Mutating a minibinder against a Bacteroidaceae helix-turn-helix protein

The site on this target, a helix-turn-helix domain-containing protein from Bacteroidaceae, mixes aliphatic and aromatic side chains with polar and charged ones on a mostly helical surface. A binder must cover the oily parts without leaving polar groups cut off from both water and a partner.

Target sequence: MNLSAHHLTQIVKLVTGQSVSDFIFEMLFSEARNLLTHSKLSIQEIATTLNFSDQSSFGKFFKRKAGVSPVDFRKDIVFVEEE

Starting binder, 64 residues: SLTKEEVLEEIQKRSHKIAKEIVKEDGLEEYLPAGAVLFAVVQLVKLIDEAHTEDELREILRRL

Structure prediction before any mutation:
Amino acid sequence: MNLSAHHLTQIVKLVTGQSVSDFIFEMLFSEARNLLTHSKLSIQEIATTLNFSDQSSFGKFFKRKAGVSPVDFRKDIVFVEEE
Amino acid sequence: SLTKEEVLEEIQKRSHKIAKEIVKEDGLEEYLPAGAVLFAVVQLVKLIDEAHTEDELREILRRL
Repeated sequence: MNLSAHHLTQIVKLVTGQSVSDFIFEMLFSEARNLLTHSKLSIQEIATTLNFSDQSSFGKFFKRKAGVSPVDFRKDIVFVEEE
Repeated sequence: SLTKEEVLEEIQKRSHKIAKEIVKEDGLEEYLPAGAVLFAVVQLVKLIDEAHTEDELREILRRL
């Protein structure tokens, strides 16, 4: 299937009801949460894995969406899961 | 038919062009750099290329 940005936008909107920009945002956030929860990668390694330019950019991205830093998010998961 | 490596290169080229267009049109901002957009688009293109039916595509996109 040959995709252009226009076609990808139409498919995503049709299937999910979201703009492609919002879908990408949610996709990256979902993967960030997955790596924070299920991996032992450092925050810097997660930023690198998701192609963020640095940990600071990733941290701002994550906090803007989650309301908490990646470090704090991971701390809360570890305490909850261990109990 | 294309080799596995040629398929991956084509996916990356398409994804790079798509990511640039999305960033330009939608203005994905300072907290979401072009590299991260590219990562997401590469994953999307791979998943969409794997779908053989519209129902498979809907299921794949719902999981994300």

All structures and effects on binding described here are computed, with none measured. Each variant is made from, and compared with, the best design so far, called the reference.

1. Q: In binder helix 2, Ala34 has no lasting target contact, while Phe39 rests on target Leu28 and Leu50. Which way do A34P and F39Y together shift affinity?

A: Upward; predicted affinity rises, and both mutations enter the reference. Tyr39 keeps the same partners and Pro34 finds none, so the contacts do not explain the gain, and neither mutation can be credited alone.

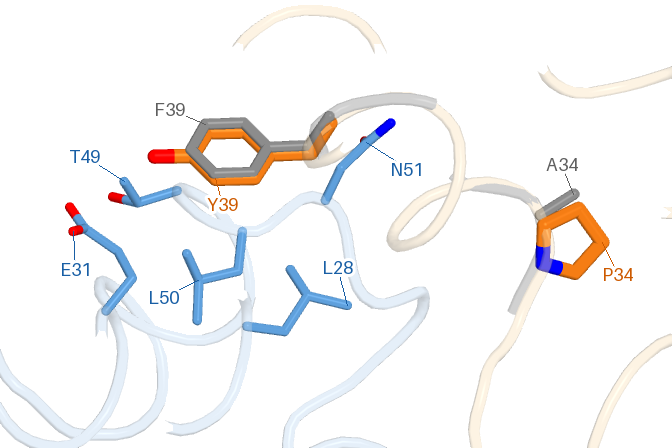
F39Y and A34P, with old side chains gray, new ones orange, and target Leu28, Glu31, Thr49, Leu50 and Asn51 blue. Throughout, dashed lines are the polar contacts of just the one model drawn; the text goes by what most predictions agree on, which may be fewer bonds.

2. Q: Glu25, in binder helix 1, has no regular partner on the target. Could you tell me whether E25R improves affinity?

A: Yes, modelled affinity improves, and E25R is carried forward. Arg25 hydrogen-bonds to target Thr9, perhaps thanks to its longer reach, and binder Tyr39, Leu44 and Leu57 gain packing.

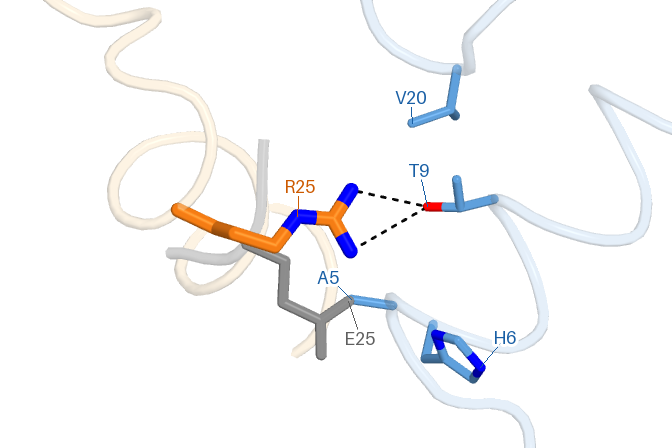
E25R with target Ala5, His6, Thr9 and Val20.

3. Q: Lys17, also in binder helix 1, makes no sustained contact with the target. Does K17A weaken the interaction?

A: No, the predicted interaction is essentially unaffected, and the reference stands. Ala17 is equally unengaged, suggesting that this side chain matters little to the interface.

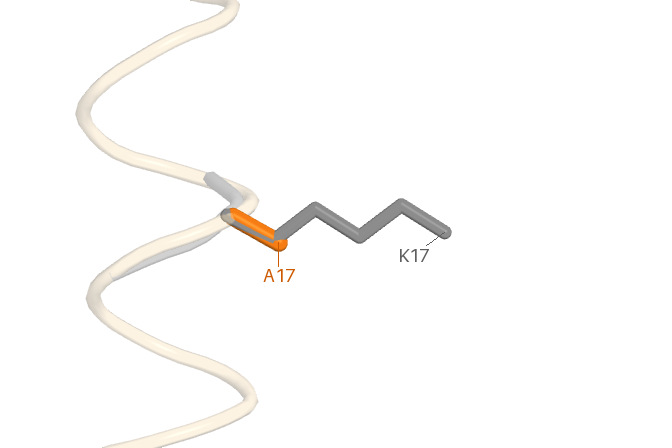
K17A, with no target residue near enough to draw.

4. Q: Arg58, in binder helix 3, lies against target Val15 and hydrogen-bonds to its backbone. With R58Y, does the binder become less sticky?

A: No, it is predicted to be about as sticky, and the reference keeps arginine. Tyr58 still meets Val15 but lacks the hydrogen bond, which therefore seems dispensable.

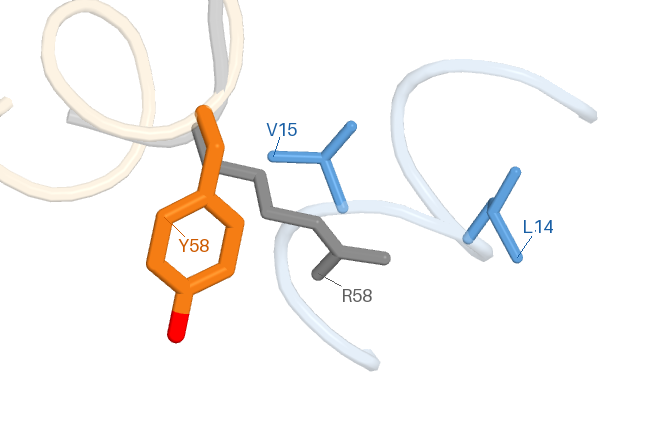
R58Y beside target Leu14 and Val15.

5. Q: Binder Leu28, in the loop after helix 1, touches target Ser21 and Phe25. Does binding get worse or better with L28D?

A: Much worse, by prediction, so leucine stays. The variant cannot be placed reliably on the target, leaving its contacts unknown. A plausible cause is the cost of stripping water from a carboxylate beside an aromatic ring.

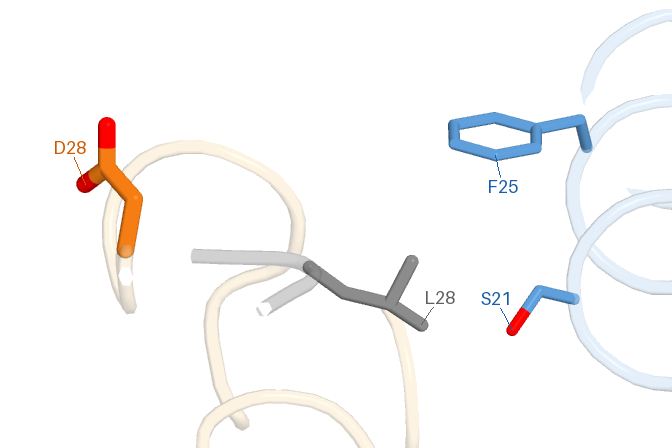
L28D laid onto the earlier design's pose, with target Ser21 and Phe25.

6. Q: Leu61, in binder helix 3, contacts target Val15, Thr16 and Phe23. Would I regret ordering L61Q, binding-wise?

A: Not really; computed binding is about the same, and the reference is unchanged. Gln61 retains only Thr16, and binder Arg58 stops packing against target Val15. This part of helix 3 apparently contributes little.

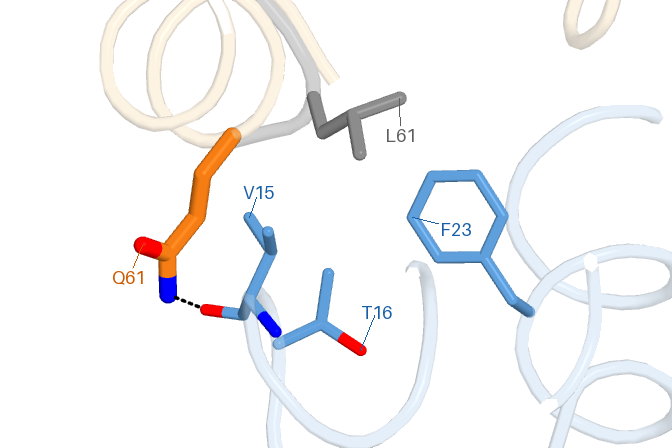
L61Q with target Val15, Thr16 and Phe23.

7. Q: Leu57, in the same binder helix, leans on target Val15. In which direction does L57M move affinity?

A: Neither; expected affinity holds level, and the mutation is not kept. Flexible Met57 reaches target Ile11 as well as Val15, but the added contact brings no evident benefit.

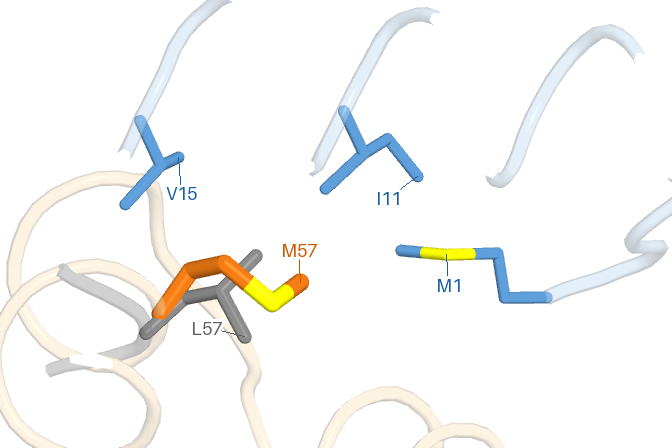
L57M with target Met1, Ile11 and Val15.

8. Q: Binder Leu32, in the loop before helix 2, sits among target Phe25, Leu28, Phe52 and Phe61. Would you say that L32Q improves affinity?

A: No, predicted affinity drops, and leucine remains. Gln32 touches target Ser53 instead, and binder Pro33, Tyr39 and Gln43 lose contacts, although Tyr31 gains target Phe61. The polar amide probably suits this oily cluster poorly.

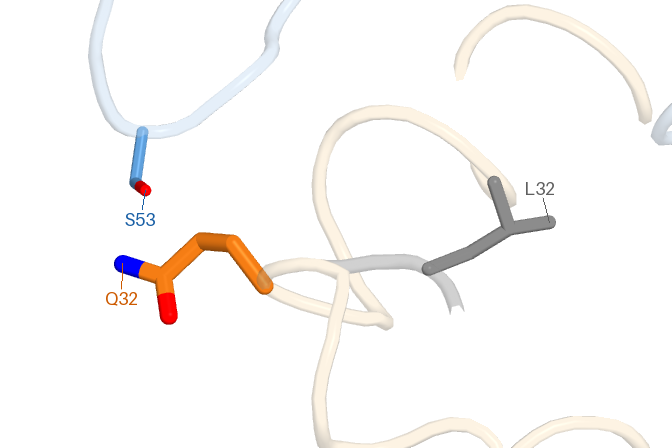
L32Q with target Ser53, the old binder laid onto the new pose.

9. Q: Ser15, in binder helix 1, has no persistent target contact. Does S15A weaken the interaction?

A: No, the modelled interaction tightens greatly, making this the new reference. Ala15 only grazes target Leu8, but the binder shifts. Its Ile18 trades target Leu3 for Leu8, while its Leu32 and Pro33 gain target Ile24 and Leu28, respectively. The hydrogen bond from binder Arg25 to target Thr9 disappears. A methyl group facing Leu8 may favor this new seating.

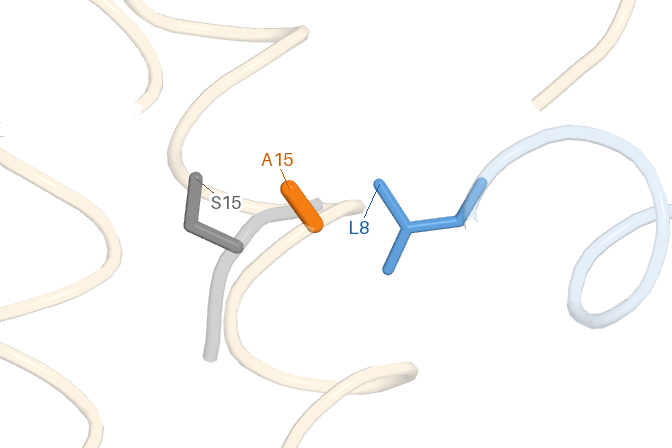
S15A with target Leu8, the old binder laid onto the new pose.

10. Q: Ala36, early in binder helix 2, lightly brushes target Ile24 and Leu28. Does A36P make the binder less sticky?

A: Yes, far less sticky in the prediction, so the variant is set aside. Pro36 meets target Leu28, Asn51 and Phe52, but the binder moves. Its Ile18 returns from target Leu8 to Leu3, and its Ile22 and Tyr31 lose target Ala5 and Arg64, respectively. Partly undoing the previous shift may outweigh the local packing.

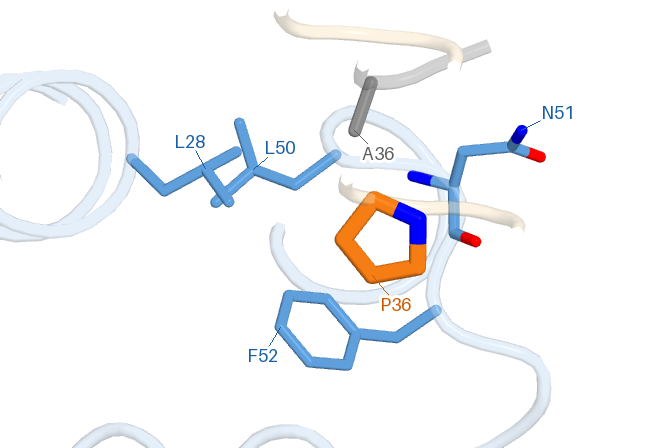
A36P with target Leu28, Leu50, Asn51 and Phe52.

11. Q: Binder His52, in the loop after helix 2, skims target Leu14 and Val15, as binder Ala36 skims target Ile24 and Leu28. Is binding worse or better with A36P plus H52F?

A: Better, the prediction says, and both join the reference. Pro36 again meets target Leu28, Asn51 and Phe52, while the binder's own Phe52 settles onto Leu14 and Val15. Binder Glu30 also gains a salt bridge to target Lys60. Only H52F separates this variant from the previous one, so it accounts for the rescue, perhaps because the more hydrophobic ring anchors the binder in a position that accommodates proline.

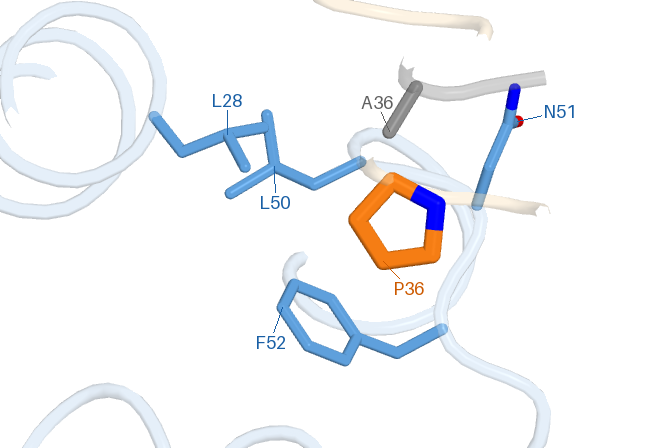
A36P in the variant also carrying H52F, with target Leu28, Leu50, Asn51 and Phe52.

12. Q: Ala19, in binder helix 1, just reaches target Leu8, Val20 and Ile24, and the binder's loop residue Leu32 presses on target Ile24, Phe25 and Phe61. Would I regret ordering A19F with L32G?

A: Probably; computed binding gets far worse, and neither is kept. Phe19 contacts target Leu8, Val12, Val20, Phe23 and Ile24, whereas Gly32 holds on to nothing. Losing leucine is a likely cause, given L32Q, but crowding by the new ring cannot be excluded.

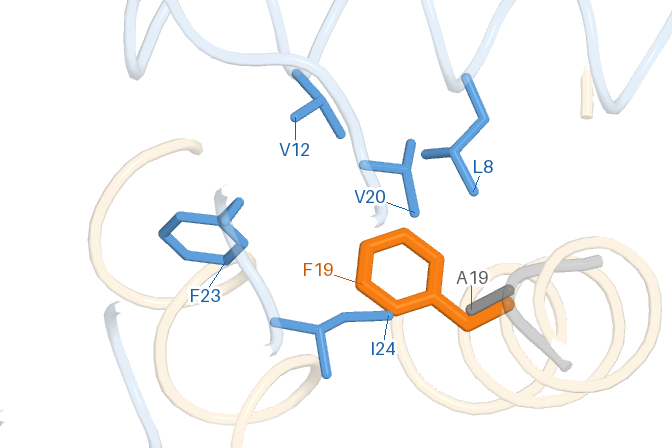
A19F with target Leu8, Val12, Val20, Phe23 and Ile24.

13. Q: With binder Leu32 still against target Ile24, Phe25 and Phe61, which way does L32M shift affinity?

A: Neither way; predicted affinity is about the same, and the reference stays. Met32 preserves those contacts and adds target Leu28, though binder Leu28 and Tyr31 lose target Phe25. A similarly sized nonpolar side chain seems to serve equally well.

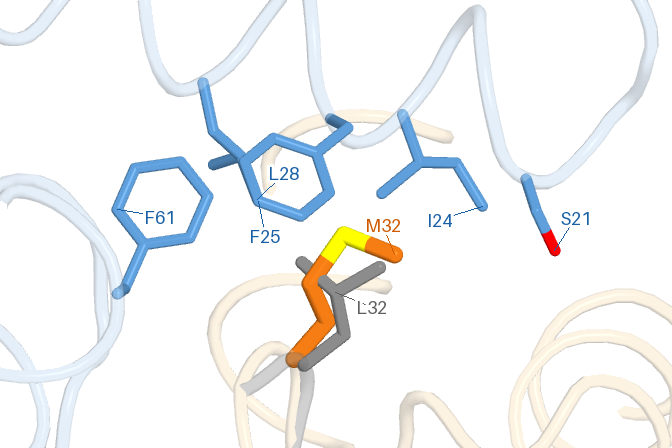
L32M with target Ser21, Ile24, Phe25, Leu28 and Phe61.

14. Q: The binder's loop residue Leu28 rests on target Phe25. Can you tell me whether L28F improves affinity?

A: No, modelled affinity is steady, and leucine is retained. Phe28 touches target Ser21 and Phe25. Taken with L28D, this suggests that hydrophobic character matters more here than exact shape.

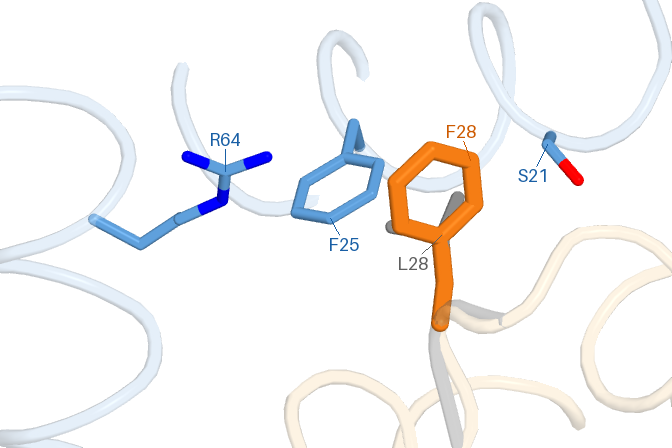
L28F with target Ser21, Phe25 and Arg64.

15. Q: Binder Ala15 grazes target Leu8, and Leu47, in binder helix 2, contacts target Phe23. Do A15T and L47I weaken the interaction?

A: No, the computed interaction is essentially unaffected, and neither is adopted. Thr15 packs against Leu8 and Ile47 adds target Val15, while binder Leu64 loses target His7. Threonine has both a methyl and a hydroxyl, so serine's hydroxyl alone may not explain the S15A result, though these paired mutations could offset each other.

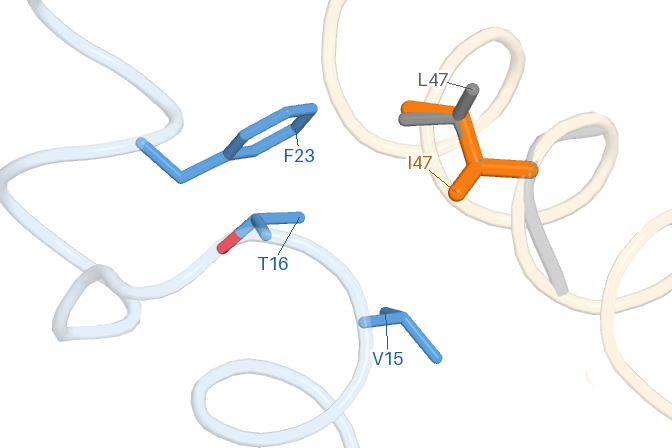
L47I with target Val15, Thr16 and Phe23.

16. Q: Binder Arg25 now has no stable target partner, while binder Pro36 fits against target Leu28, Asn51 and Phe52. With the reversions R25E and P36A, does the binder become less sticky?

A: Yes, it is predicted to be much less sticky, and the reference holds. Glu25 has no partner either, Ala36 only brushes target Ile24 and Leu28, and binder Glu30 and Tyr31 lose target Lys60. The contacts point to proline being useful once binder Phe52 is present, but the charge reversal could also contribute.

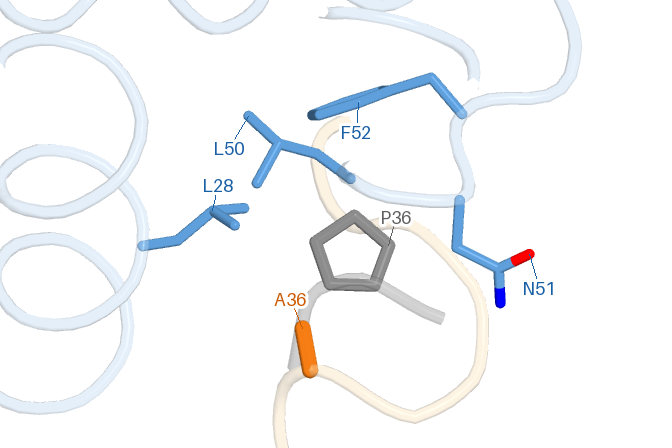
P36A with target Leu28, Leu50, Asn51 and Phe52.

17. Q: In binder helix 1, Glu21 lacks a lasting contact and Val23 scarcely reaches target Ser21 and Ile24. Does binding get worse or better with E21D and V23I?

A: Most likely neither, by prediction, so they are not kept. Asp21 remains unengaged. The larger Ile23 rests on Ser21 and Ile24, and binder Ala15 closes on target Leu8, without apparent advantage.

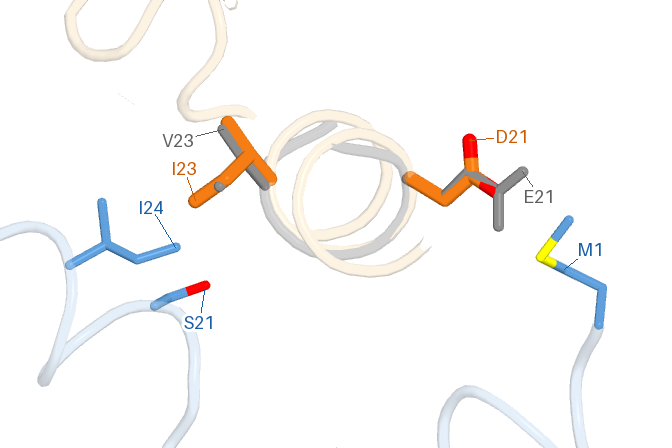
V23I and E21D with target Met1, Ser21 and Ile24.

The best design overall is variant 11, which carries S15A, E25R, A34P, A36P, F39Y and H52F. It is predicted to bind far better than the starting binder, and its interface is modelled with confidence.

Final sequence: SLTKEEVLEEIQKRAHKIAKEIVKRDGLEEYLPPGPVLYAVVQLVKLIDEAFTEDELREILRRL

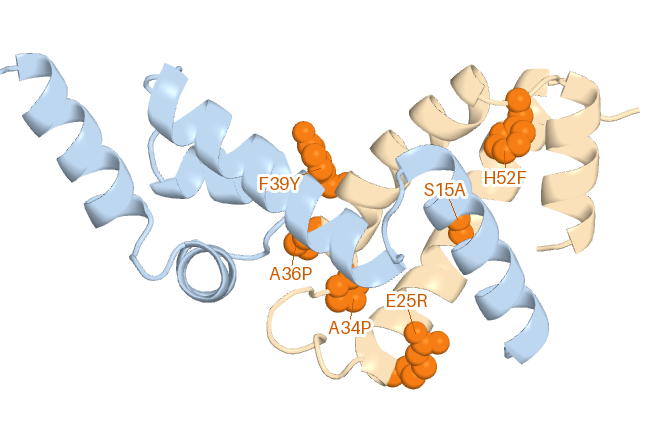
The final complex, with the target pale blue, the binder pale orange, and side chains that differ from the start as orange spheres.

The predictions favor broad hydrophobic coverage of this target. Binder Ile18 and Ile22 cover target Ala5, Leu8 and Val20, while helix 2 lays Pro36, Tyr39, Ala40, Leu44 and Leu47 across target Phe23, Ile24, Leu28 and Leu50. Polar links accompany this packing, including binder Asp26 to target Ser21 and binder Glu30 to target Lys60, though no variant tests them directly.

On the binder, the clearest predicted preferences are leucine or methionine at 32 and leucine or phenylalanine at 28, both facing target Phe25, and a small methyl-bearing side chain such as alanine at 15. Proline at 36 is favored in the company of phenylalanine at 52. The predictions argue against aspartate at 28, glutamine and probably glycine at 32, and proline at 36 without that accompanying phenylalanine.